Scientist: The binder covers an exposed strand of a UspA domain-containing protein, along with the neighbouring helices and loops.

The target sequence is MREDTMKIMIAYDGSRNAKLALAQVVNMFRCNQPLLVLVGVVENPLDATDNNETLFQQEHDEVKQHLQEGVAFAIGEGFQAEYLLAEGDARKMLLQSIRKLSPDLLVIARHSHQPDGGIIAKSLTYFVDELDYMTFGSVSSFLARRAECPLLILPSP

The starting minibinder, 67 residues long, is SPAVYGIGGGAAIVKSPAILSPEFRRRVDASYERIAARAPDDEASKYRAFEELLHEVLALIREERRQ

Co-folded model of the target and the binder:
Amino acid sequence: MREDTMKIMIAYDGSRNAKLALAQVVNMFRCNQPLLVLVGVVENPLDATDNNETLFQQEHDEVKQHLQEGVAFAIGEGFQAEYLLAEGDARKMLLQSIRKLSPDLLVIARHSHQPDGGIIAKSLTYFVDELDYMTFGSVSSFLARRAECPLLILPSP
Amino acid sequence: SPAVYGIGGGAAIVKSPAILSPEFRRRVDASYERIAARAPDDEASKYRAFEELLHEVLALIREERRQ
Repeated sequence: MREDTMKIMIAYDGSRNAKLALAQVVNMFRCNQPLLVLVGVVENPLDATDNNETLFQQEHDEVKQHLQEGVAFAIGEGFQAEYLLAEGDARKMLLQSIRKLSPDLLVIARHSHQPDGGIIAKSLTYFVDELDYMTFGSVSSFLARRAECPLLILPSP
Repeated sequence: SPAVYGIGGGAAIVKSPAILSPEFRRRVDASYERIAARAPDDEASKYRAFEELLHEVLALIREERRQ
């Protein structure tokens, strides 16, 4: 029954970190067989010119391709998967997607800085109201304060 | 707040107090306390503890949504 199927939303921009996060989700949740919904956002400048429309369309097509590849990967691993592509502010559109999808879990890849000298990123802790912006980035911090579901933040080795 | 540790740069389950029922939060915190108290200090054991907590949290989410 659909109410028994877990839904996991994954913020997915096709980056190396996002691809690694998706692979980790597939490994961690193989026994649960959730529906995976990959959500990508293309930011559109409010005052775009005609030249910016061409660049926006190129970025739109690239993000769409990344989402399709991510879904194909998840399906190849035996999952049900689909994607949503939104246009606008990444933080607001991801929050809006959470409200639309009502997922059981949101997965975000941590924004990985290449540490100077390859320093291993800090172990993450269970947080209640506070995320370190410098460690997690603005999207994770924004959603942690406002999301209507738990967040799983995954590292990038 | 309870802490959950992962392997090699960490992973986190983040919950906002404003989003989840007090009973759900209490049960997640209890699961964390039980699991964290037993986890050995090496990275592999912390990762397995984190995965155990993650699955218990998901079971609690599923139970709460059936209410």

How do they meet?

Colleague: Every structure and binding effect here is computed, not measured in a laboratory. The binder's second strand pairs with target Leu151 and Ile153. Its second helix lays hydrophobic side chains over target Phe29, Leu105, Pro150 and Leu152, with arginines reaching target Asp4 and Asp104. Each candidate is compared with the template, the best design so far.

Scientist: What happens with Ile13 to Gln and Ser16 to Gln?

Colleague: Predicted affinity decreases sharply. In the template, strand residue Ile13 only grazes target Leu151 and Leu152, and loop residue Ser16 brushes target Ala144 and Arg145. The candidate cannot be placed reliably, and those light contacts don't explain the loss.

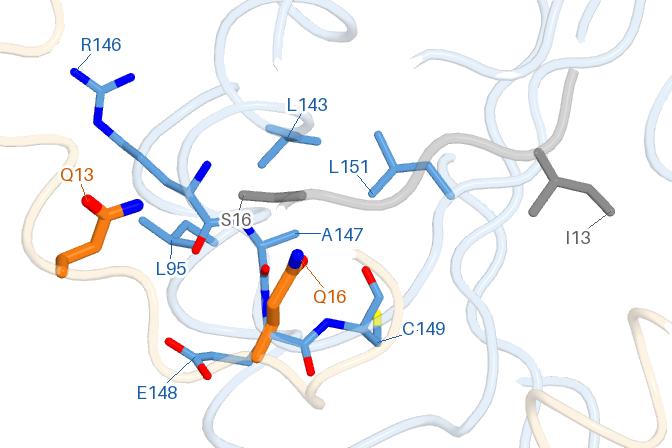
Ile13 to Gln and Ser16 to Gln, overlaid on the template's pose near target Ala147 and Leu151, with old side chains gray, new ones orange and target residues blue. Throughout, dashed lines are the polar contacts of just the one model drawn; the discussion ignores those that don't recur across predictions.

Scientist: And Val4 to Ala with Arg62 to Gly?

Colleague: That comes out far behind in the prediction, with no dependable pose. Val4, on the first strand, has little target contact, whereas helix residue Arg62 forms a salt bridge with target Asp4. Glycine removes that charge and may loosen the helix, but neither mutation is isolated.

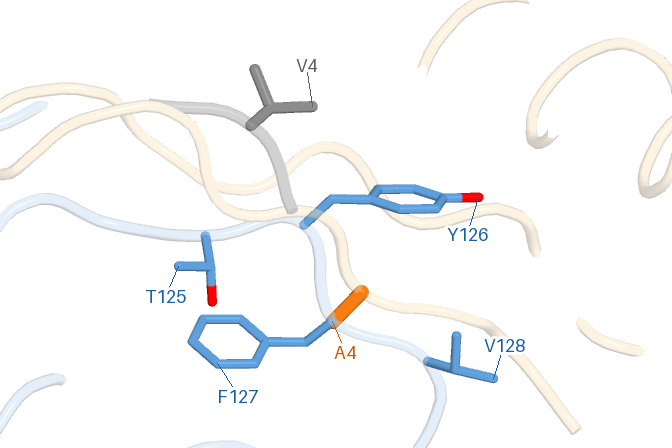
Val4 to Ala, overlaid on the template's pose beside target Tyr126 and Phe127.

Scientist: What about Ile61 to Trp, in the second helix?

Colleague: Predicted affinity increases greatly, and this becomes the template. Isoleucine touches only target Pro150, while tryptophan also covers Asp104 and Cys149, suggesting that a broad ring suits this patch. The pose shifts, adding contacts with target Arg110, Arg145 and Pro155, though binder Arg62 loses its salt bridge to target Asp4.

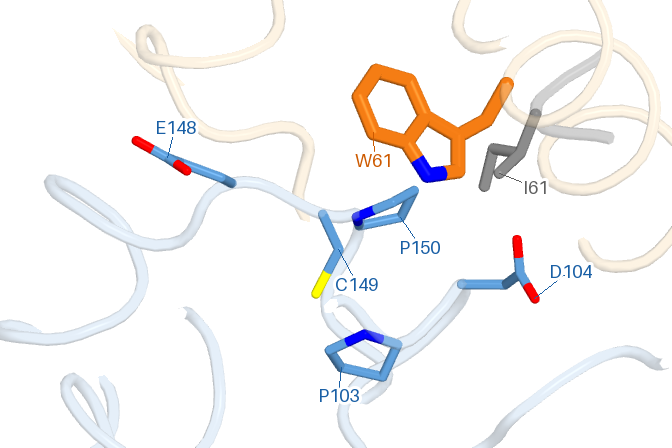
Ile61 to Trp, with target Asp104, Cys149 and Pro150.

Scientist: How does Val4 to Trp fare?

Colleague: It is expected to be a stronger binder and is carried forward. Valine now rests against target Leu131. Tryptophan adds target Ile120, Phe127 and Phe136, with hydrogen bonds to the backbone of Phe127 and Asp129, and its neighbours engage target Thr125 and Tyr126. The extra burial probably outweighs a lost hydrogen bond to target Arg110.

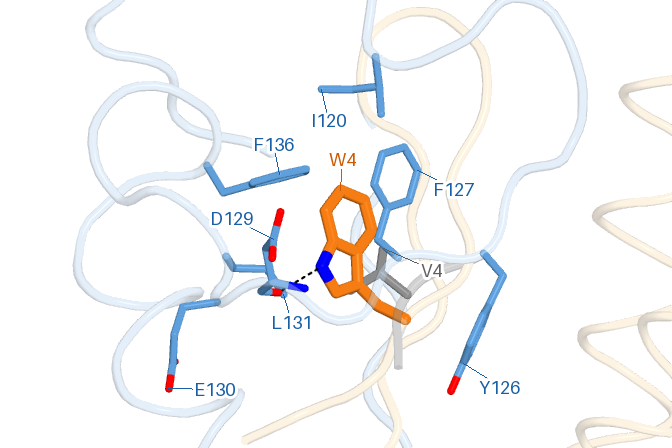
Val4 to Trp, among target Ile120, Phe127, Leu131 and Phe136.

Scientist: What of Lys15 to Leu with Trp61 to Phe?

Colleague: The pair comes out ahead in the prediction, so both join the template. On the second strand, Lys15 merely skims target Tyr126, whereas leucine sits against target Pro150. Phe61 keeps tryptophan's three partners. The pose shifts again, and binder Trp4 trades its contact with target Ile120 and backbone bond to Phe127 for packing against Ile153. Neither mutation can take sole credit.

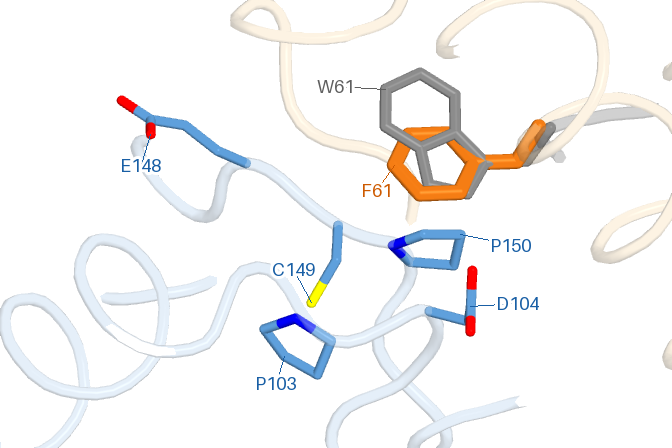
Trp61 to Phe, beside target Asp104, Cys149 and Pro150.

Scientist: Suppose we take Ala11 to Met and His55 to Val?

Colleague: Predicted affinity is about the same, so the template stays. Methionine firms up the binder loop's faint contacts with target Leu154 and Pro155. In the helix, valine gives up histidine's contact with target Phe29 and hydrogen bond to the Met28 backbone. The effects may cancel, or both may be small.

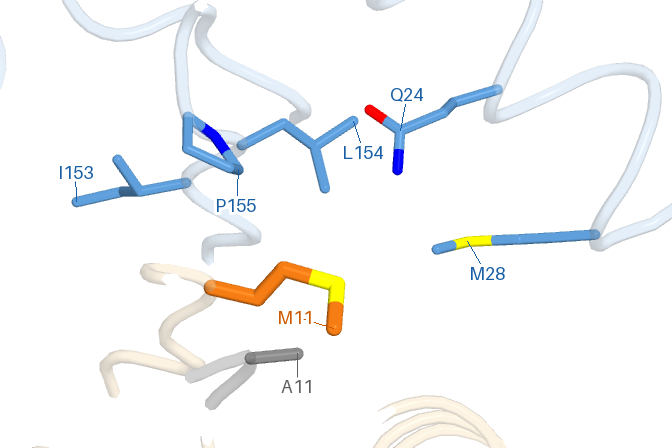
Ala11 to Met, near target Leu154 and Pro155.

Scientist: And next door, Gly10 to Leu?

Colleague: It comes out level in the prediction. Glycine's backbone hydrogen bond to target Arg110, present again in this template, gives way to leucine packing against target Pro155, and binder Tyr47 leaves target Met28. That looks like an even trade.

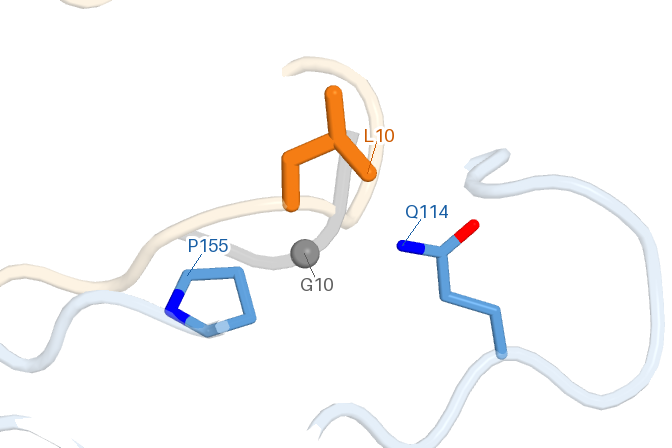
Gly10 to Leu, with target Gln114 and Pro155.

Scientist: What does Ile19 to Thr do?

Colleague: Expected binding hardly changes. The smaller loop residue keeps target Glu148 and Cys149 but lets go of Pro150. Binder Ala18 picks up a contact with target Glu148, which may compensate.

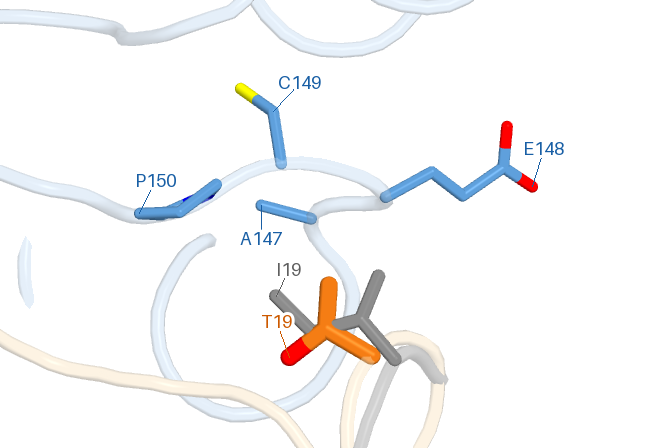
Ile19 to Thr, beside target Glu148, Cys149 and Pro150.

Scientist: How about Ser16 to Leu with Arg62 to Gln?

Colleague: This is expected to be a weaker binder. Leucine reaches target Leu151 but loses serine's hydrogen bond to the Ala147 backbone and its contacts with Arg145 and Arg146. Glutamine only brushes target Asp104, where arginine forms a salt bridge while also contacting target Asp4 and Met6. Either loss of polar contacts could be responsible.

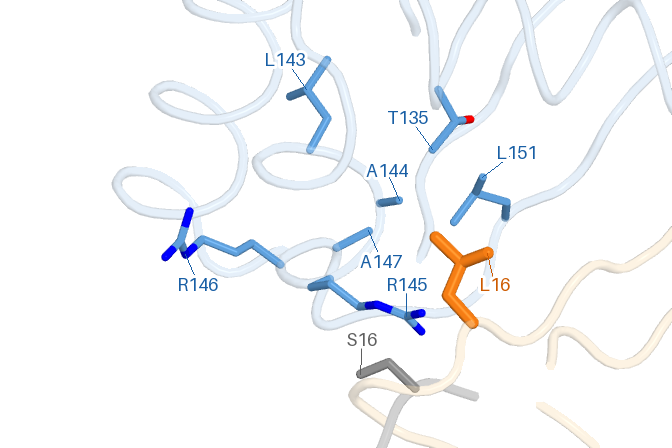
Ser16 to Leu, with target Arg145, Arg146, Ala147 and Leu151.

Scientist: And Pro17 to Asp?

Colleague: Predicted affinity holds roughly steady. Proline leans on target Arg145, while aspartate finds no lasting partner despite its complementary charge. Binder Ser16 also stops packing against target Ala147, so these loop contacts seem to contribute little.

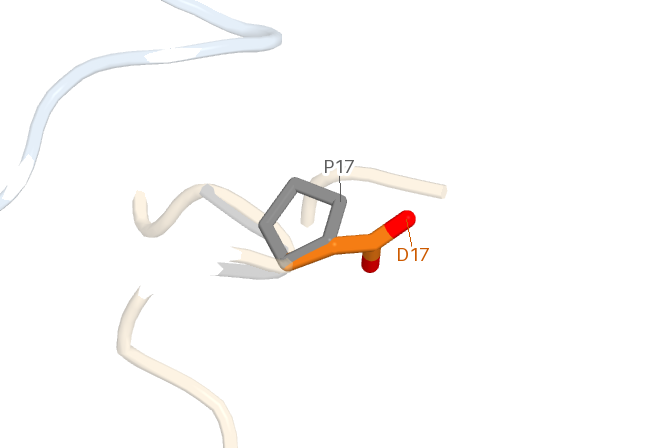
Pro17 to Asp, with no target residue near enough to draw.

Scientist: What follows from Ala12 to Ile and Leu54 to Trp?

Colleague: Predicted affinity decreases. Isoleucine preserves the strand's backbone bond to target Ile153 and adds Phe136. In the helix, Leu54 fits among target Phe29, Leu105 and Leu152; tryptophan loses the last two and meets Met28, from which binder Tyr47, Glu51 and His55 detach. The ring may be too bulky there, although the mutations aren't separated.

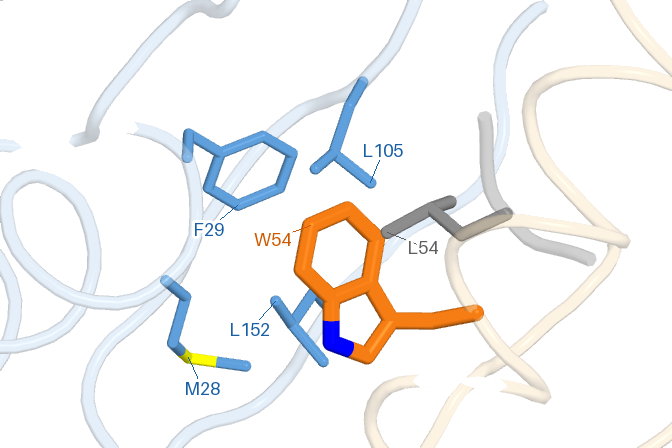
Leu54 to Trp, among target Met28, Phe29, Leu105 and Leu152.

Scientist: What about Gly10 to Arg with Phe61 to Tyr?

Colleague: The candidate roughly ties with the template in the prediction. Arg10 makes only glancing contacts in place of the hydrogen bond to target Arg110. Tyrosine keeps the ring's three partners and bonds to the backbone of target Glu148, while other helix contacts with target Met28 and Leu105 drop away.

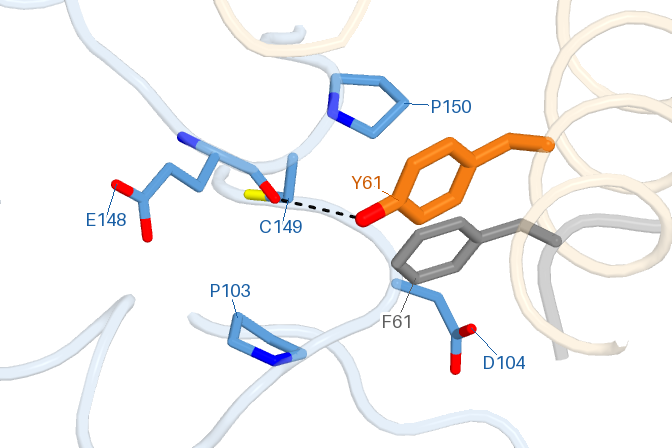
Phe61 to Tyr, near target Asp104, Glu148 and Pro150.

Scientist: And the charge reversal Glu51 to Lys?

Colleague: Predicted affinity is essentially unchanged. Both side chains lie against target Met28, so charge seems unimportant at this helix position.

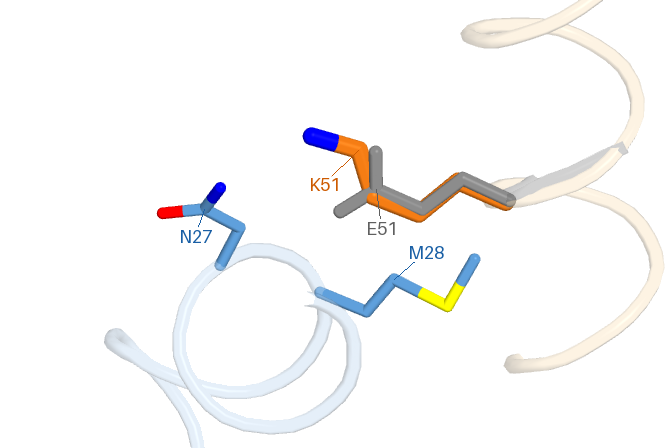
Glu51 to Lys, beside target Asn27 and Met28.

Scientist: How do Trp4 to Phe and Arg62 to Thr fare together?

Colleague: They come out about even in the prediction. Phenylalanine meets target Phe127 and Phe136 instead of Ile153. Threonine loses the salt bridge to target Asp104, and binder Phe61 loses that partner too. Arg62 therefore seems replaceable here, which cautions against blaming it alone for the earlier decreases.

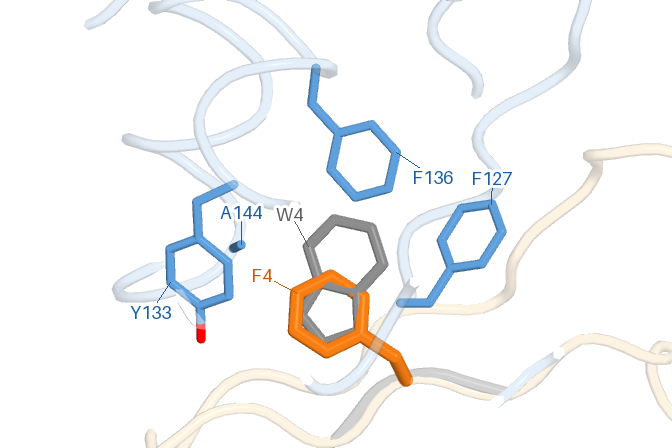
Trp4 to Phe, with target Phe127 and Phe136.

Scientist: What about returning Trp4 to Val?

Colleague: It is expected to bind about equally well. Valine touches target Ile120, whereas tryptophan touches Ile153. Tryptophan's earlier advantage may have depended on contacts that disappear with the later shift in pose.

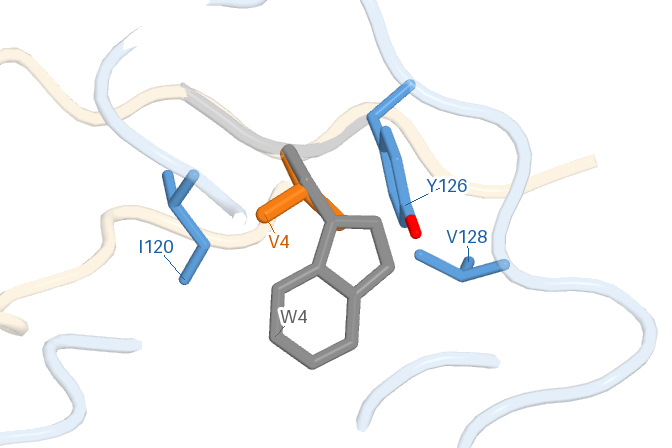
Trp4 to Val, near target Ile120, Tyr126 and Val128.

Scientist: And Ala12 to Glu?

Colleague: Predicted affinity stays much the same. Both residues pair with target Ile153 through the backbone, which probably leaves the side chain free to vary.

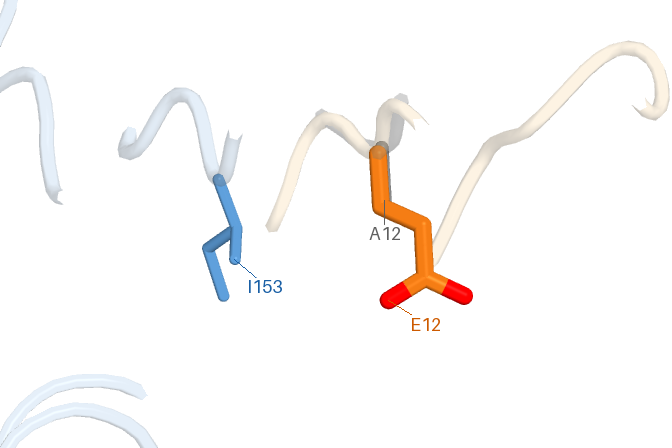
Ala12 to Glu, beside target Ile153.

Scientist: What does Arg65 to Trp give?

Colleague: It is neither ahead nor behind in the prediction. Near the helix's end, Arg65 hydrogen bonds to the backbone of target Ser102 and Pro103. Tryptophan makes no stable contact, but binder Arg66 takes over those bonds, plausibly covering the loss.

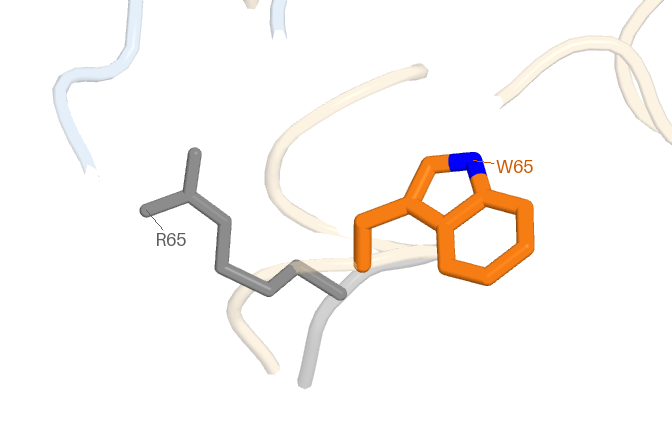
Arg65 to Trp, with no target residue close enough to show.

Scientist: Which design is best overall?

Colleague: The one carrying Val4 to Trp, Lys15 to Leu and Ile61 to Phe, expected to be a far stronger binder than the start.

Its sequence is SPAWYGIGGGAAIVLSPAILSPEFRRRVDASYERIAARAPDDEASKYRAFEELLHEVLALFREERRQ

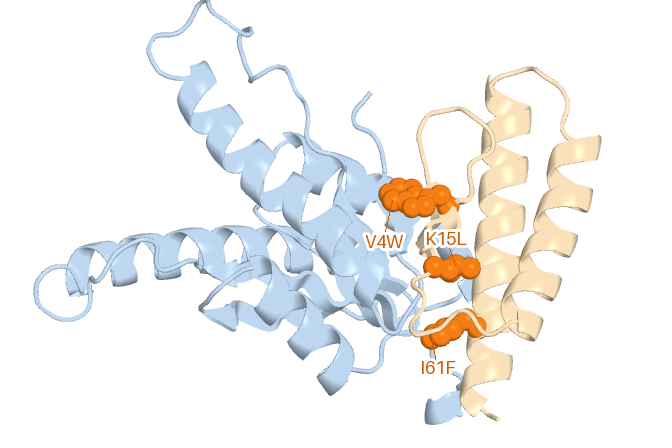
The final complex, with the target pale blue, the binder pale orange and side chains that differ from the start as orange spheres.

Scientist: So what does this target want from a binder?

Colleague: The predictions favor strand pairing beside a hydrophobic helix face. Binder positions 12 and 14 supply backbone bonds to target Ile153 and Leu151, while binder Phe50, Leu54 and Leu58 cover the patch around target Phe29 and Leu152. The clearest preference is an aromatic ring at binder position 61, over target Asp104, Cys149 and Pro150. Leucine at 15 fits alongside it, though its contribution is not isolated, and tryptophan's benefit at 4 appears to depend on the pose.

They also favor keeping a small hydrogen bonding residue at binder position 16 and leucine at 54. Bulkier replacements there, and glycine at 62, are best avoided, although that evidence comes from paired mutations. Binder positions 10, 12, 17, 19, 51 and 65 each tolerate a substitution with little change in predicted affinity.